Side-chain changes in a minibinder against a fungal DUF6593 protein

A loop tyrosine, flanked by an isoleucine and an aspartate, marks this site on the target, a DUF6593 domain-containing protein from Agaricomycetes. Every structure and binding effect described here is calculated, and none has been measured.

Target sequence: MINKTLPFFLEDRTGVFTGSDFDDIYDRLFLRASRSSEKTAQSADETIMIYNMGRRSSSQRDYRPTQREPAIVLEFGPQGALWRISFTGSSISMPMGQYLKKTSMFGGSLSRKFRGSDGEEYKWTYKSVQDQEWTCVDSRNYLVAHYDLKPPEKPAYRTSGNILTIYEAYADLSVEILASLTIMRHIAANNL

Starting minibinder, 91 residues: MSVLEKLEEKAKRVNERIQSNSNVSEEAKEALREVFSDFLNVLSKLKEGKMDKEEAKYRALRNLKRIFYTAYFYGIPTDSIEELIELYYEL

Modelled complex:
Amino acid sequence: MINKTLPFFLEDRTGVFTGSDFDDIYDRLFLRASRSSEKTAQSADETIMIYNMGRRSSSQRDYRPTQREPAIVLEFGPQGALWRISFTGSSISMPMGQYLKKTSMFGGSLSRKFRGSDGEEYKWTYKSVQDQEWTCVDSRNYLVAHYDLKPPEKPAYRTSGNILTIYEAYADLSVEILASLTIMRHIAANNL
Amino acid sequence: MSVLEKLEEKAKRVNERIQSNSNVSEEAKEALREVFSDFLNVLSKLKEGKMDKEEAKYRALRNLKRIFYTAYFYGIPTDSIEELIELYYEL
């Protein structure tokens, strides 16, 4: 018998990895990726802030943020170069290449691993499972999360139709899962 | 028959078909029974004028999405649920 608690089914509002809301259909979790409105022509080209917005009230149409500072900050350099990831709660900052390491010297950039805040190792792979654009597994190859594109023939119901599924056991990693996914989607979009 | 009454009738039929399907696990049946009941309760309140129309439409759509993704997670074909969602947009 598999865990009776349903995964989080986070609806991706925009489908744009630089800015979107990820809202669980059961209102158990709400994440936000937001592009910085502050920019300079001579600094990092792009900054994406990852927020844990808490739970959405089922009686409200508008979100009520419970956290005012980002949990994770992603900074990209010129031409989309990978630069830095920062974890505001622990004041840890490191190069993205150190955070998301290729799984093989000879493999493509779209298979990478990271160490979660729980000390465990996780891996993203691209189109490795049918109907999953991105798949995240743990060190034992059990599913942790996956990002699914809306099938072209299906309607979108006031969202992009894309879904980020996070298995309930990994709820505490939800912000890290979104952050690492965002970096992976950036790598793919920029052919890095 | 009004769109609201069509929604109620179709939702009951779709749920009954799932509940009687021997290939659907009891866990899935229990989860879907609850969400279908929540959906029908919203429609009942809307019919009786006990809920603001825009609030009822919002809650009804949320319940339909819950039905859809719960069915999807348990491997239940979603065609009938998709038809139900399309009917909702006529509400």

That tyrosine is target Y26. Binder helix 3 lies across its loop and the strands carrying target F9, E11 and I163, while helix 4 meets the loop holding target K154 and Y157. Each trial changes the running best, initially the starting binder.

Trial 1 makes E54L, Y58N and R62K in helix 3. E54 grazes target R61 and Y58 rests against it, while R62 pairs with target D23 and D27 and hydrogen-bonds to the backbone of D24 and I25. The set is predicted to be harmless but is not kept. K62 retains only the D27 salt bridge; new contacts with target N3 and R158 may compensate.

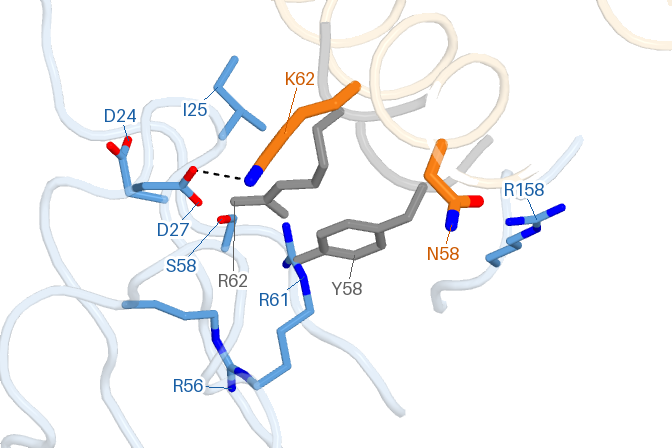
R62K and Y58N near target D27 and R61, with old side chains gray, new ones orange and target residues blue. Throughout, dashed lines are the polar contacts of just the one model drawn; a bond that most other predictions lack is treated as absent in the text.

Trial 2 combines E55F and R66K, also in helix 3. E55 brushes target S59 and R61; R66 lies against target I25 and Y26, hydrogen-bonds to the I25 backbone and pairs with D27. The variant ranks far lower. F55 replaces Y58 against target R61, and K66 loses both polar links, suggesting that lysine's single amine cannot replace arginine's branched guanidinium group.

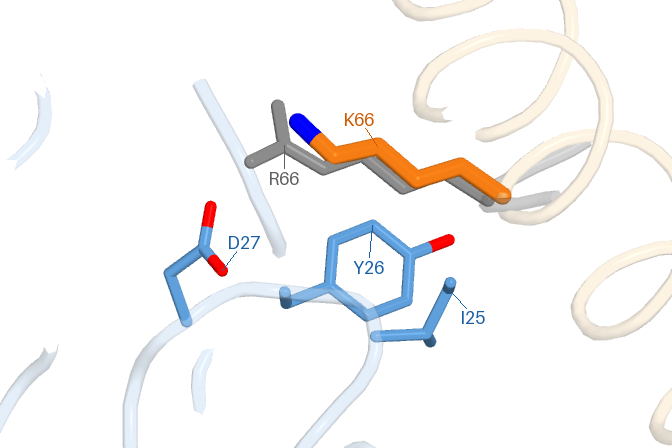
R66K beside target I25, Y26 and D27.

Trial 3 introduces E54W and Y58W, both beside target R61, and R66I, at the arginine holding the Y26 loop. It is predicted to bind far worse. No reliable pose emerges, so contacts cannot explain this, although isoleucine lacks arginine's charge and side-chain hydrogen bonds.

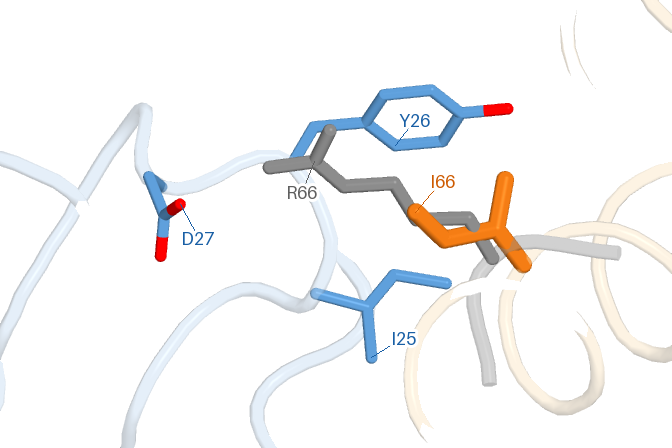
R66I with target I25, Y26 and D27.

Trial 4 pairs R59H, at a helix 3 residue skimming target S59, with R66K at the Y26 loop. The calculation disfavors it. H59 grazes target R61, and K66 again keeps its packing but loses its polar links, pointing to the lysine as a likely cause.

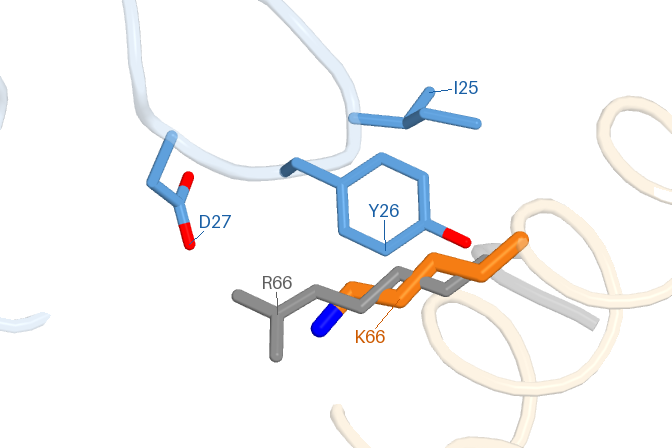
R66K facing target I25, Y26 and D27.

Trial 5 makes K65A in helix 3 and E90Q in helix 4. K65 pairs with target E11 and hydrogen-bonds to the Y157 backbone; E90 has no lasting partner. The changes are predicted to diminish binding greatly. The pose is uncertain, but losing the lysine's link between strand and loop is a plausible reason.

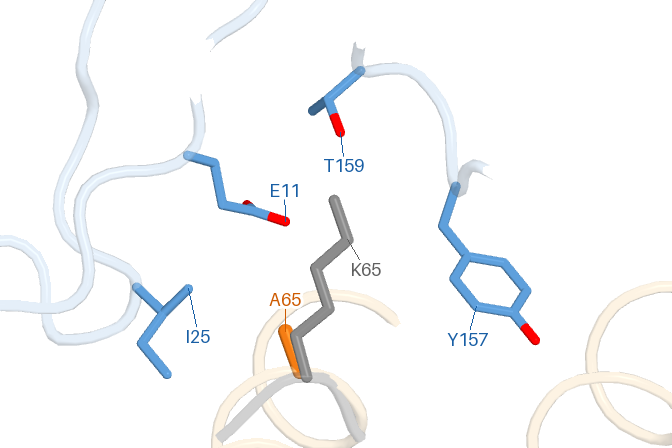
K65A laid onto the earlier design's pose, near target E11 and Y157.

Trial 6 brings A31I in helix 2 and L61Y in helix 3, where neither old residue steadily touches the target. The variant is predicted to bind better and becomes the running best. I31 meets target L6, while Y61 lies against target Y157 and hydrogen-bonds to its backbone and to E11. Both larger side chains apparently reach unused surface, and either could supply the gain.

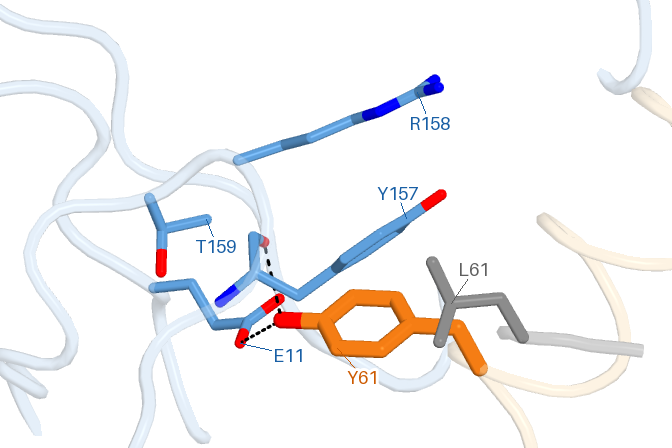
L61Y near target E11, Y157 and R158.

Trial 7 makes E27L in helix 2, with E54D and R66Y. In the running best, E27 hydrogen-bonds to target T5, E54 pairs with target R158, and R66 holds the Y26 loop. The set is strongly disfavored by the calculation. L27 and D54 lose contact, and the pose shifts. Y66 reaches target L6, P7 and F9, which seemingly cannot repay the lost links, including that to D27.

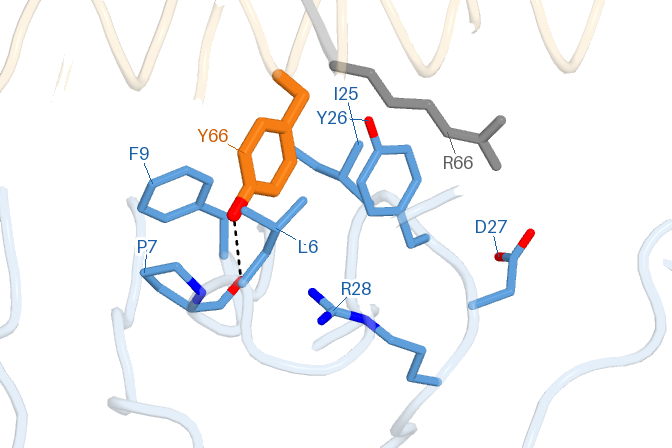
R66Y among target P7, F9, I25 and Y26.

Trial 8 tests R66I, at the same loop, with E86D at a helix 4 position currently lacking a steady partner. It ranks far lower. D86 grazes target Y157, I66 touches only target Y26, and helix 2 loses its hold on target T5, L6 and Y26. The arginine may therefore help seat the neighboring helix too.

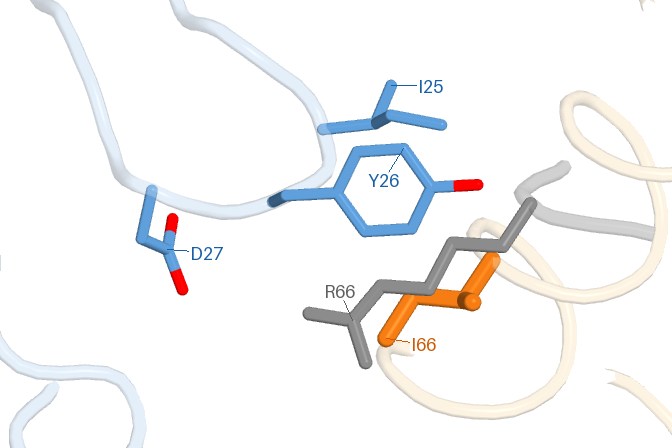
R66I next to target I25, Y26 and D27.

Trial 9 combines I31W, Y61F and Y74V. I31 and helix 3's Y74 both touch target L6, and Y61 links target E11 and Y157. The variant ranks about level and is not kept. W31 still meets target L6, V74 loses it, and F61 trades its hydrogen bonds for packing against target R158. A new bond from binder Y69 to target E11 may offset the losses.

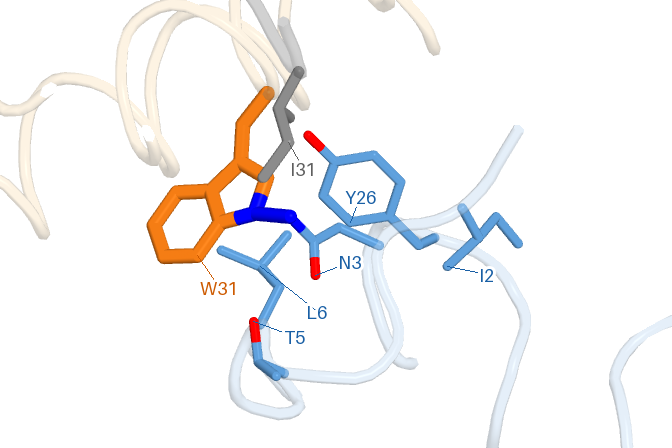
I31W near target L6 and Y26.

Trial 10 makes Y69F and Y88W. Y69, in helix 3, sits against target F9, I25 and I163, and Y88, in helix 4, brushes target Y157. The pair is predicted to be harmless, and the running best stands. F69 keeps the same neighbors and W88 settles against target Y157. The hydroxyl at 69 seems dispensable on this nonpolar patch.

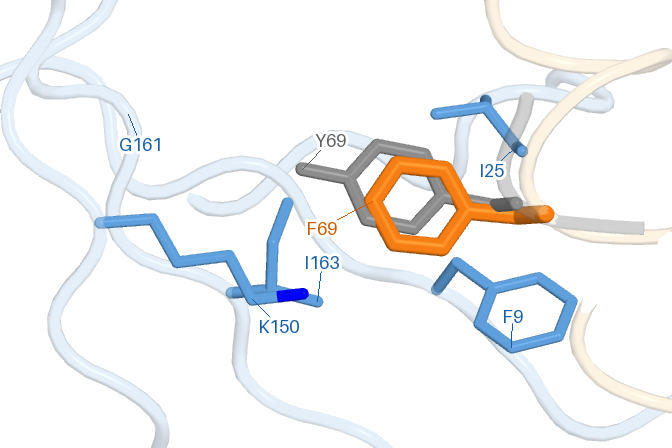
Y69F beside target F9, I25 and I163.

Trial 11 introduces E54K and F73Q in helix 3. E54 pairs with target R158, and F73 covers target L6, P7, F9 and Y167. Together they are predicted to be harmful. K54 loses the salt bridge and Q73 keeps only target P7 and F9, so charge reversal, reduced hydrophobic cover or both may be responsible.

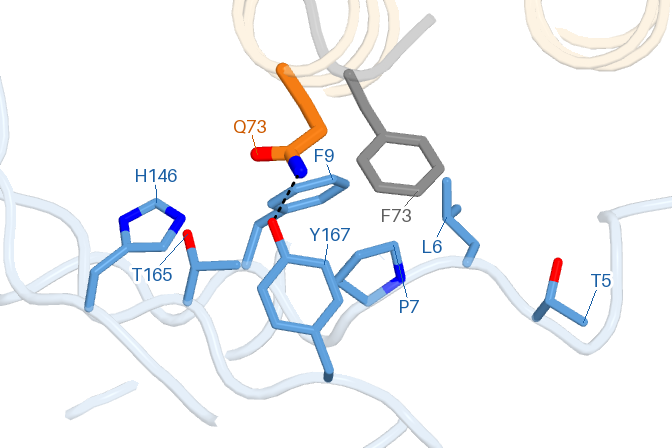
F73Q among target L6, P7, F9 and Y167.

Trial 12 makes L46F in helix 2, Y69H, and S80G in helix 4. Only Y69 has steady contacts, with target F9, I25 and I163. The set is predicted to boost binding and becomes the running best. H69 occupies the same patch, F46 and G80 stay off the target, and binder E54 and Y58 gain contacts with target Y157. Subtle reseating is possible, but the contacts single out no one change.

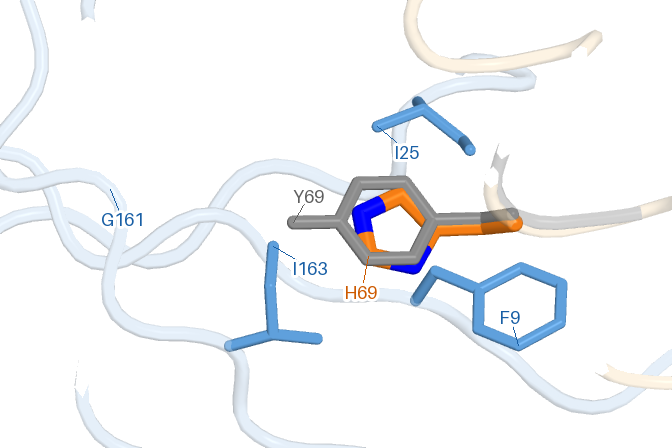
Y69H beside target F9, I25 and I163.

Trial 13 combines I31L, E54K and E82D. I31 now grazes target Y26, E54 engages target Y157 and R158, and helix 4's E82 pairs with target K154. The variant is predicted to bind worse. L31 makes only light contact and D82 keeps its salt bridge, but K54 puts positive charge near target R158. Losing the acid at 54 would explain both this result and trial 11.

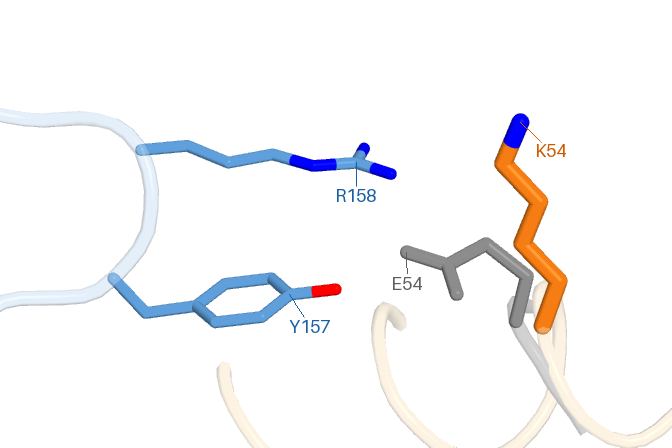
E54K near target Y157 and R158.

Trial 14 makes Y58R, T70E and E82R. Y58 rests on target Y157, helix 3's T70 hydrogen-bonds to target Y26, and E82 pairs with target K154. The calculation strongly disfavors the set and yields no dependable pose. One conjecture is that each new charge meets a like one, at target R158, D27 and K154 respectively.

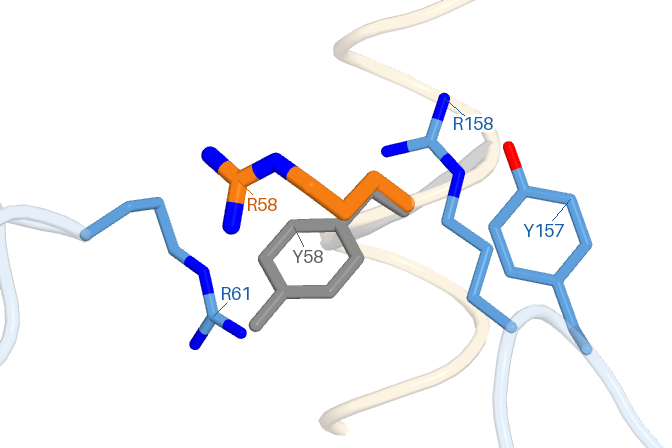
Y58R laid onto the earlier design's pose, near target R61, Y157 and R158.

Trial 15 tests E27A and, in helix 3, Y72F; the old residues lightly touch target N3 and D131 respectively. It is predicted to bind about as well and is not kept. Neither replacement makes steady contact, suggesting that those fringe touches contribute little.

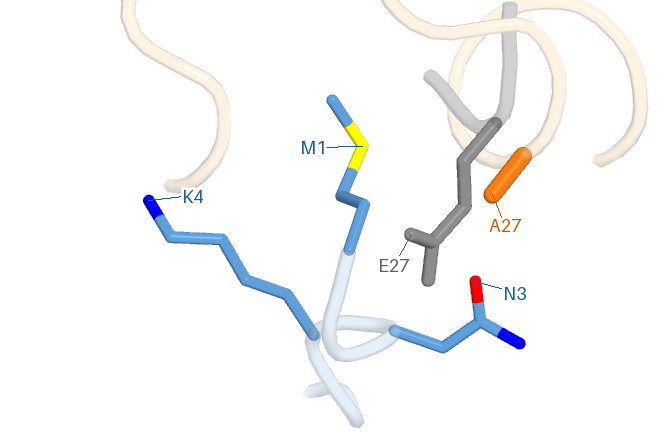
E27A near target M1, N3 and K4.

Trial 16 brings R17E in helix 1, with I85F and Y88W in helix 4. R17 and I85 lack steady partners, and Y88 skims target Y157. The variant ranks about the same, so the running best stays. F85 meets target E153 and W88 meets target A156 and Y157, but hydrogen bonds lost by binder E54 and R62 may cancel the gains.

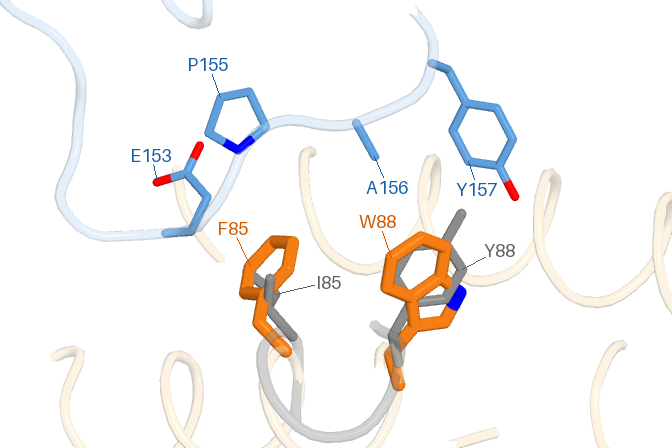
Y88W and I85F near target E153, A156 and Y157.

The overall best comes from trial 12. It carries A31I, L46F, L61Y, Y69H and S80G, has a confidently modelled interface, and is predicted to bind far better than the start.

Final sequence: MSVLEKLEEKAKRVNERIQSNSNVSEEAKEILREVFSDFLNVLSKFKEGKMDKEEAKYRAYRNLKRIFHTAYFYGIPTDGIEELIELYYEL

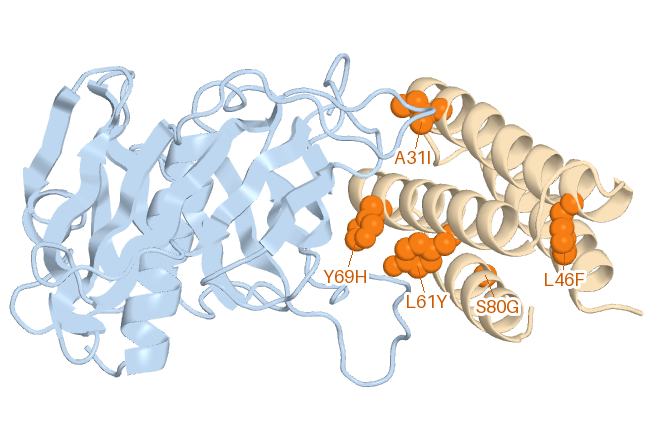
The final complex, with the target pale blue, the binder pale orange and side chains that differ from the start as orange spheres.

The predictions favor an interface carried by binder helix 3. Arginine at 66 suits target D27 and the I25 backbone; every variant replacing it ranks lower, though each has other changes too. They also favor a positive residue at 62, lysine at 65 beside target E11, and glutamate at 54 facing target R158. Rings at 69 and 73 cover the nonpolar patch around target F9, while a large hydrophobic residue at 31 and an aromatic one at 61 are favored together. On the same computed evidence, avoid lysine at 54, alanine at 65, glutamine at 73, and the combination of arginines at 58 and 82 with glutamate at 70.